# Replacements in an antibody Fv modelled against sigma-70 region 4

The binder covered a largely helical surface of region 4 of sigma-70 from Chitinophaga, together with short adjoining loops. This surface mixed hydrophobic side chains with acidic and basic ones. The binder was an antibody Fv of 228 residues. All structures, and all gains, losses and neutral effects described here, were computed rather than measured.

Target sequence: MKETILDKKLQEIASSNWEQFVHLIGGEAIIKAKICLLRQNNHSYGEIKNRLGITEDRVRYGCAKCDTNKQSQ

Starting design: VH: EVHLLESGGNLVQPGGSLRLSCAASGFTFSSYYMSWVRQAPGKGLEWVSGVYPEGGRADYADAVKGRFTITRDNSKNTLYLQMNSLRAEDTAIYYCAKDKIPYGDKAFSSWGQGTLVTVSS VL: DIQMTQSPSSLSASVGDRVTITCQASQDISHFLAWYQQKPGKAPELRIYDASKLHTGVPSRFSGSGSGTDFTFTISSLQPEDIATYYCQQTFQNPLTFGPGTKVDIK

Backbone model:
């Protein structure tokens, strides 16, 4: 449970200072999270590509990581 | 506090060229989607172009593809719009607009005062 | 491309009235919609983002609702300073598109 304190602090930064949070974790992580959220809401690969301004390969890669994680829970 | 200041609007003849600049301050410029939005006299808002964060990809409205080029210089906190082959229908106030959220959803929370481009013989 | 329409094109109402403006998208845009207020001679100002979220500092009399293709912007009690043109904008995909605008005036 040592990681719980770090998790709480990270959540506090994300909720209270989004700009600081983005700089802390990087734009790549934000894009990956958005790919997953859009896919979970039934957006097509083409819609995700258009919305985020990324390549189709990056959409497919992000969706594959998201699908793996959702199976565990 | 966020400041956006457009410059470079002018009177030009059809077929001419013009370069707009938007000087930005008060935020981490490189983390935000930036856009040009125009408004013809007495008309509504029309998105022209946008550029994604960092070294980002650019997108254009169909009406300006091949004629306009958006670029960003993150070291100078400046957004540019190079406008070539100008037409009368490009006459408008051109606004620089900043996305609300870094890596965000393109809801524009800050706008400059605009710079007027007039294309007339 | 996603076409946006707005209704009505203009309206007049009394101070204190509830004002409702609608916006329709030509395809499902989920919750990816923003509302702007533009006063004559001024740049647009963001009022609502993500269909229903109030932008920082915007008075609570402004609200937004809807998802999919049908969206509503409401001013619960119209004030004199709310005289403006209001635009919806889809933020779902490029090209980004705005509605044609709704002029709101006081009787």
């Amino acid at each position: 449970m040592k990681e719980t304190i770090l998790d709480k602090k990270l959540q506090e930064i994300a909720s209270s200072n989004w700009e600081q949070f983005v700089h802390l974790i990087g734009g790549e992580a934000i894009i990956k999270a958005k790919i997953c959220l859009l896919r979970q809401n039934n957006h097509s690969y083409g819609e995700i590509k258009n919305r985020l301004g990324i390549t189709e390969d990056r959409v497919r890669y992000g969706c594959a990581k998201c699908d793996t994680n959702k199976q565990s829970q | 506090e966020v400041h956006l200041l457009e410059s470079g609007g002018n009177l030009v003849q059809p077929g001419g060229s013009l370069r707009l600049s938007c000087a930005a301050s008060g935020f981490t410029f490189s983390s935000y989607y930036m856009s040009w939005v125009r408004q013809a006299p007495g008309k509504g808002l029309e998105w022209v172009s946008g550029v994604y964060p960092e070294g980002g990809r650019a997108d254009y409205a169909d009406a300006v593809k091949g004629r306009f080029t958006i670029t960003r210089d993150n070291s100078k906190n400046t957004l540019y719009l190079q406008m070539n082959s100008l037409r009368a229908e490009d006459t408008a106030i051109y606004y620089c607009a900043k996305d609300k959220i870094p890596y965000g959803d393109k809801a524009f929370s800050s706008w400059g005062q605009g710079t007027l481009v007039t294309v007339s013989s | 491309d996603i076409q946006m329409t707005q209704s009505p094109s203009s309206l007049s109402a009394s101070v204190g009235d509830r004002v409702t403006i609608t916006c329709q998208a030509s395809q499902d845009i989920s919750h990816f919609l923003a509302w702007y207020q533009q006063k004559p001679g001024k740049a647009p100002e963001l009022r609502i983002y993500d269909a229903s979220k109030l932008h920082t500092g915007v008075p609570s009399r402004f609200s937004g609702s809807g998802s999919g293709t049908d969206f509503t912007f409401t001013i619960s009690s119209l004030q004199p300073e709310d005289i403006a043109t209001y635009y919806c904008q889809q933020t779902f995909q490029n090209p980004l598109t705005f509605g044609p605008g709704t002029k709101v005036d006081i009787k």

Numbering is sequential along each chain. The prefixes H: and L: mark the binder's heavy and light chains, and residues without a prefix belong to the target. Each candidate was made from, and compared with, the working design, meaning the best one up to that point.

## H:K106S

With H:K106S installed, the Fv was predicted to be an inferior binder. In CDR-H3, H:K106 had donated a hydrogen bond to the backbone of R51. The serine candidate could not be placed reliably on the target, so its contacts were unknown. Serine was probably too short to reach the same carbonyl, and the lysine stayed.

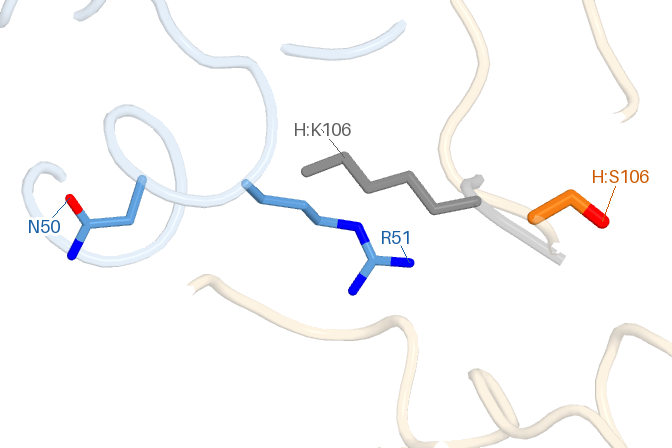
H:K106S near N50 and R51, with the old side chain in gray, the new one in orange and target residues in blue. In every panel, a dashed line is a polar contact in that particular model; some don't hold up in repeat predictions, and the text doesn't count them.

## L:F92T

Predicted binding under L:F92T was impaired. L:F92, in CDR-L3, had rested against H43 and E47 while its backbone hydrogen-bonded to R51. No dependable arrangement emerged with threonine. Since threonine could in principle make the same backbone bond, the missing aromatic surface was the likelier cause. Phenylalanine was retained.

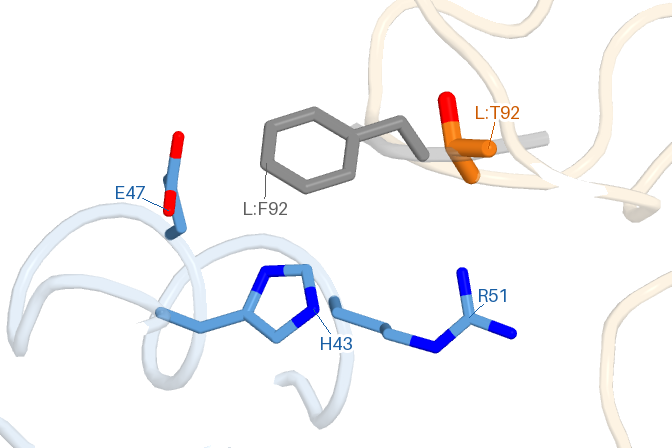
L:F92T with target residues H43, E47 and R51.

## H:S31D

Introducing H:S31D was predicted to leave binding essentially intact. The CDR-H1 serine had only grazed H23, whereas aspartate lay against it and formed a hydrogen bond. Elsewhere, H:I101 lost its contact with W18. The added polar contact brought no evident net benefit, and the replacement was not kept.

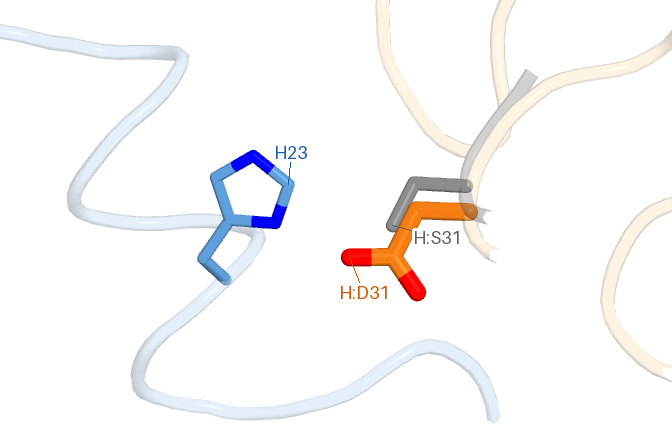
H:S31D beside target residue H23.

## H:G104S

H:G104S lowered the computed affinity. H:G104 made only marginal contact with K34, but it sat in CDR-H3 between H:Y103 and H:D105, both of which bonded to that lysine. The serine candidate yielded no trustworthy model of the complex. A side chain may have crowded the loop or disfavored a backbone shape open to glycine, which remained in place.

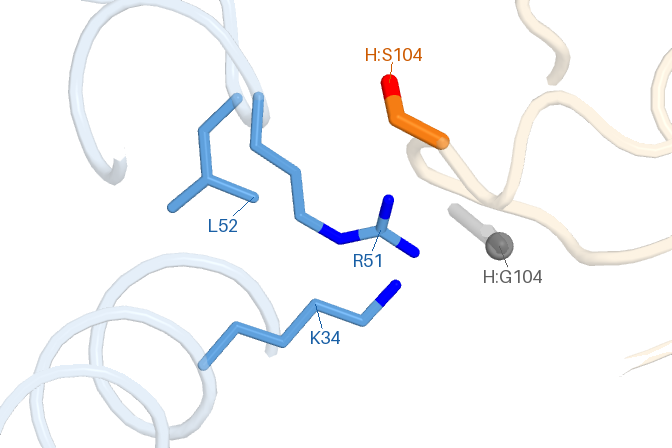
H:G104S with target residues K34, R51 and L52.

## H:P102R

The candidate carrying H:P102R was expected to be a poorer binder. The CDR-H3 proline had nestled against W18, E19 and V22, and with arginine the binding geometry became uncertain. Although E19 offered a possible charge partner, a long, flexible cation plausibly suited this largely nonpolar patch less well than a compact ring that also stiffened the loop. Proline was kept.

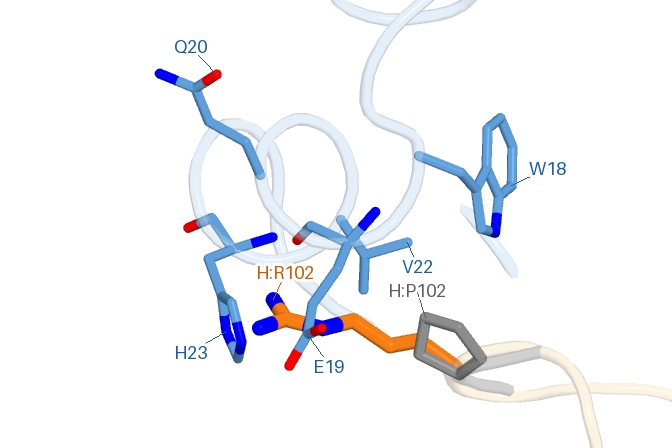
H:P102R, laid onto the earlier design's pose, with W18, E19, Q20, V22 and H23.

## H:R57V and L:S30Y

Under H:R57V and L:S30Y together, modelled binding was roughly preserved. In CDR-H2, arginine had lain against G53, whereas valine met I54. In CDR-L1, serine had lacked a steady partner, whereas tyrosine touched L37 and hydrogen-bonded to N41. The Fv also sat differently on the target, so these contacts did not reflect simple local exchanges. The two effects could not be separated, and neither replacement was adopted.

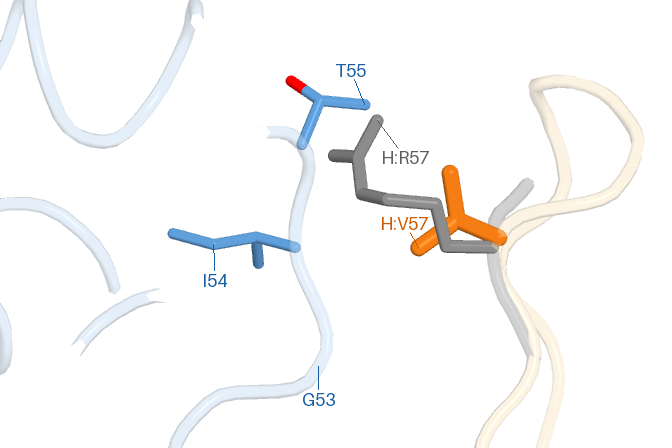
H:R57V with G53, I54 and T55, the old binder having been laid onto the new pose.

## H:F27Y

Introducing H:F27Y left predicted binding about where it was. Both phenylalanine and tyrosine at this CDR-H1 position merely brushed E19. The added hydroxyl found no partner on the target, consistent with the neutral result, and the working design did not change.

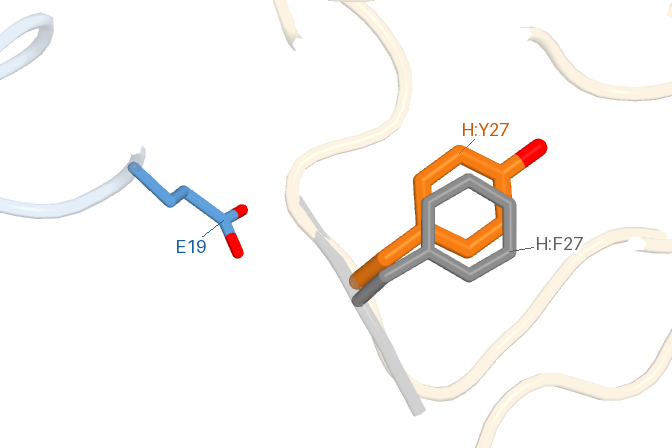
H:F27Y near target residue E19.

## H:T28I

H:T28I raised the computed affinity. The CDR-H1 threonine had hydrogen-bonded to E19 and H23 and lain against H23. Isoleucine gave up the side-chain bonds, kept the backbone bond to E19 and packed against both residues. H:I101 lost its contact with W18.

Covering the histidine ring and the aliphatic part of the glutamate was apparently worth more than the hydroxyl's bonds, for which water would compete. The candidate became the working design.

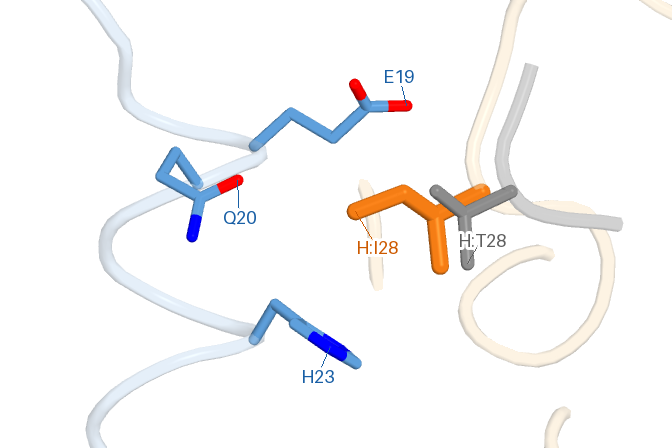
H:T28I with target residues E19, Q20 and H23.

## L:S30R

With L:S30R installed, the Fv was predicted to be a superior binder. Where serine had made no consistent contact, arginine hydrogen-bonded to the backbones of N41 and N42, lay along H43 and formed a salt bridge with E47. Nearby, L:F32 also came into contact with H43.

The long side chain and its positively charged guanidinium group appeared well matched to a site presenting both backbone carbonyls and a carboxylate. The replacement was carried forward.

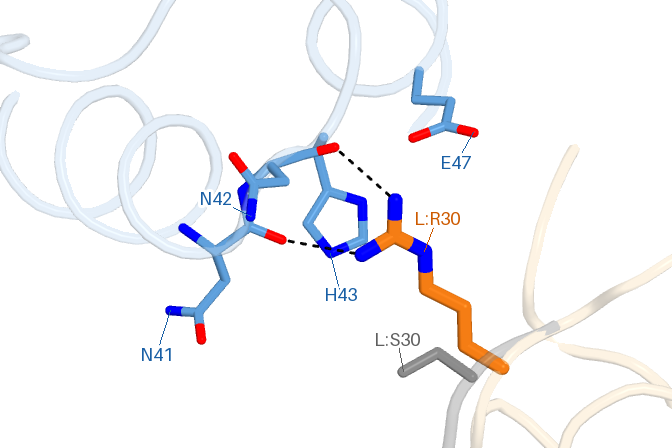
L:S30R with target residues N41, N42, H43 and E47.

## H:Y52F and L:F32Y

Predicted binding under H:Y52F and L:F32Y was improved. The pair removed a hydroxyl from CDR-H2 and added one to CDR-L1. H:F52 lost the tyrosine's hydrogen bond to the N50 backbone but still lay against R51, L52 and G53. L:Y32 kept the ring contacts with H43 and R51 and added a hydrogen bond to H43.

A hydroxyl may have been more useful beside H43 than beside N50, but neither replacement was examined alone, so the gain belonged to the pair. Both entered the working design.

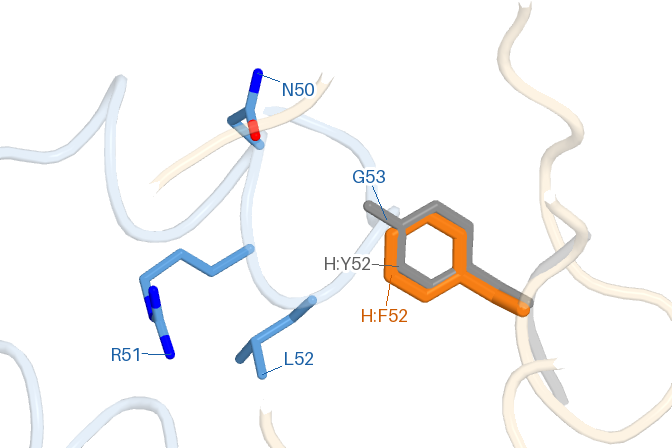
H:Y52F with target residues N50, R51, L52 and G53.

## H:G104A

Introducing H:G104A was predicted to lower binding. Glycine had skimmed K34, and alanine only skimmed K34 and R51, but the surrounding contacts shifted. The backbones of H:P102 and H:D105 gained hydrogen bonds to K34 and R51, respectively, and H:K106 gained one to the N50 backbone. Meanwhile, H:R57 left G53 and the L:F92 backbone lost its bond to R51.

These exchanges did not by themselves explain the decline. Taken with the serine result, they suggested that even a small side chain disturbed the fit of CDR-H3. Glycine was retained.

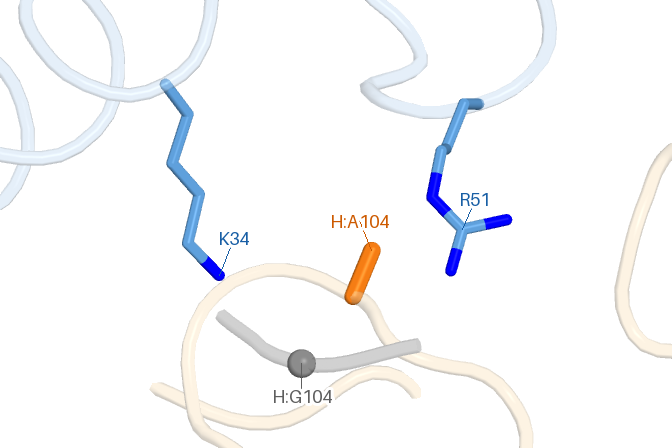
H:G104A with target residues K34 and R51.

## L:T91D and L:N94Q

L:T91D and L:N94Q together kept the computed affinity about unchanged. In CDR-L3, aspartate maintained the threonine's backbone hydrogen bond to R51 without forming a salt bridge. L:N94 had bonded to N50 through its own backbone, whereas glutamine reached the N50 backbone with its side chain. H:R57 switched its hydrogen bond from the backbone of N50 to the side chain. Polar contacts seemed to have been traded for comparable ones, and the pair was set aside.

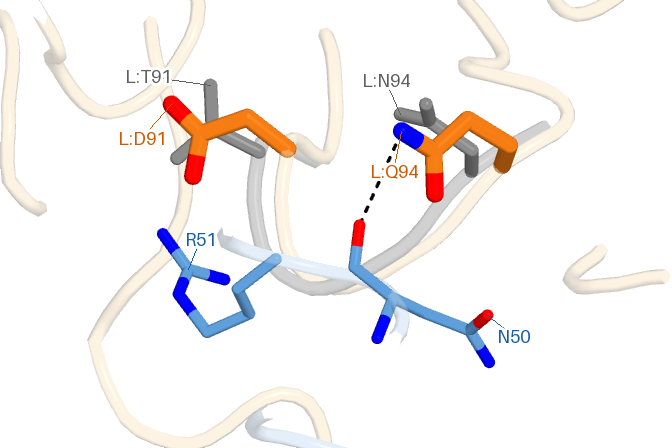
L:T91D and L:N94Q with target residues N50 and R51.

## L:T91E

With L:T91E installed, the Fv was expected to be a roughly equivalent binder. Glutamate preserved the backbone bond to R51 but, like aspartate, did not pair with its charge. H:R57 gained a hydrogen bond to the K49 backbone. The position appeared to act through its main chain, which would explain its tolerance, and threonine stayed.

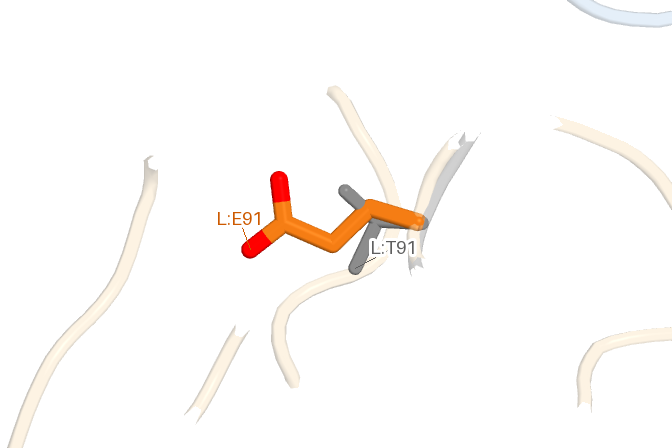
Close-up of L:T91E, with no target residue near enough to be drawn.

## L:R30I and L:N94K

Predicted binding under L:R30I and L:N94K was severely impaired. L:R30 had engaged N41, N42, H43 and E47, and the L:N94 backbone had bonded to N50. The candidate had no credible docked arrangement. Isoleucine could supply neither the arginine's side-chain hydrogen bonds nor its charge, while lysine may have been unfavorable near the basic K49 and R51. The loss could not be assigned to either replacement alone, and both were discarded.

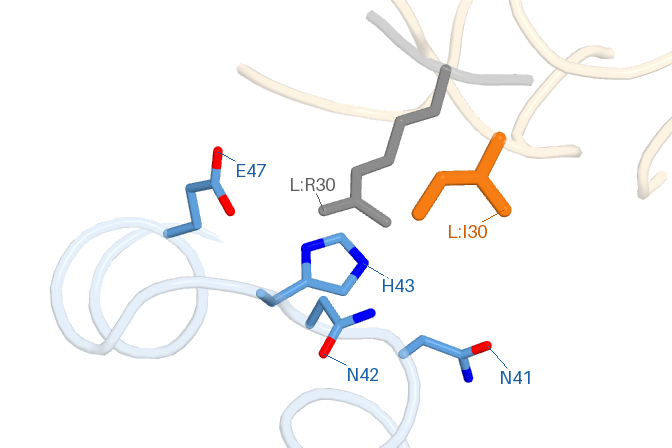
L:R30I with target residues N41, N42, H43 and E47.

## H:Y32S

Introducing H:Y32S reduced modelled binding. The CDR-H1 tyrosine had both lain against E19 and hydrogen-bonded to it, whereas serine made no lasting contact with the target. H:P102 gained contact with E19 and H:R57 bonded to the K49 backbone, but these did not make up the loss. The ring was probably needed both to cover E19 and to carry the hydroxyl within reach. Tyrosine was kept.

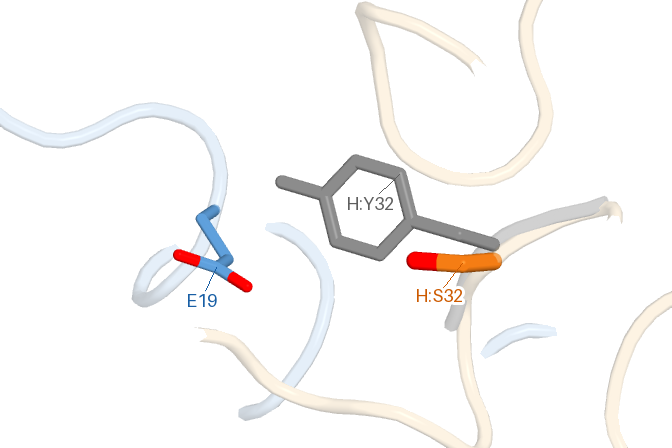
H:Y32S beside target residue E19.

## L:Q93S

L:Q93S left the computed affinity much the same. The CDR-L3 glutamine had scarcely met N50, whereas serine hydrogen-bonded to it. The new bond may have done little more than replace one to water, and the replacement was not carried forward.

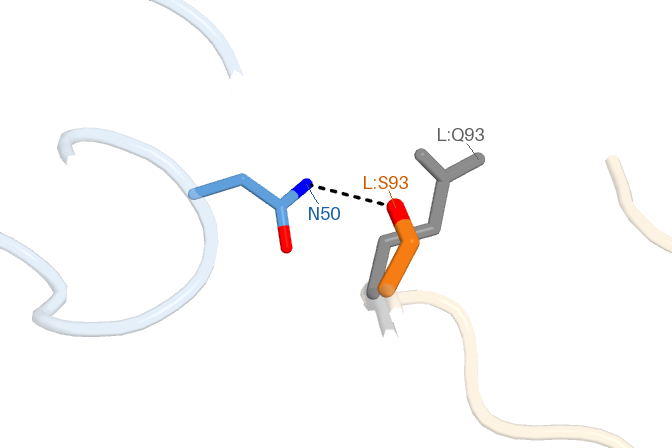
L:Q93S beside target residue N50.

## The final design

The best design overall carried H:T28I, H:Y52F, L:S30R and L:F32Y. It was predicted to bind far better than the starting design, and its interface was modelled with confidence.

Final design: VH: EVHLLESGGNLVQPGGSLRLSCAASGFIFSSYYMSWVRQAPGKGLEWVSGVFPEGGRADYADAVKGRFTITRDNSKNTLYLQMNSLRAEDTAIYYCAKDKIPYGDKAFSSWGQGTLVTVSS VL: DIQMTQSPSSLSASVGDRVTITCQASQDIRHYLAWYQQKPGKAPELRIYDASKLHTGVPSRFSGSGSGTDFTFTISSLQPEDIATYYCQQTFQNPLTFGPGTKVDIK

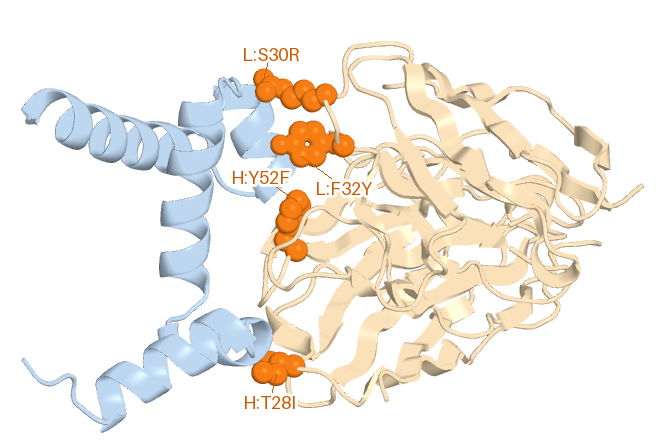
The whole final complex, with the target in pale blue, the binder in pale orange and side chains differing from the start as orange spheres.

## What the predictions favored at this target

At the helix bearing W18 to H23, the predictions favored close packing: a branched hydrophobic residue at H:28 against E19 and H23, tyrosine at H:32 to cover and bond to E19, and proline at H:102 against W18 and V22. H:Y103 covered V22, G27, I30 and I31, and H:D105 formed salt bridges with K34 and R51, although neither position was varied.

Around N41 to E47, they favored a long, positively charged hydrogen-bond donor at L:30 and an aromatic ring at L:92. R51 was held by lysine at H:106, the backbones of L:91 and L:92, and the rings of H:F52 and L:Y32, the last two being supported only as a pair.

The predictions argued against adding a side chain at H:104, shrinking H:Y32, H:K106 or L:F92, placing arginine at H:102, and combining L:R30I with L:N94K. New hydrogen bonds from H:31 or L:93 and acidic side chains at L:91 were tolerated but offered no clear predicted advantage.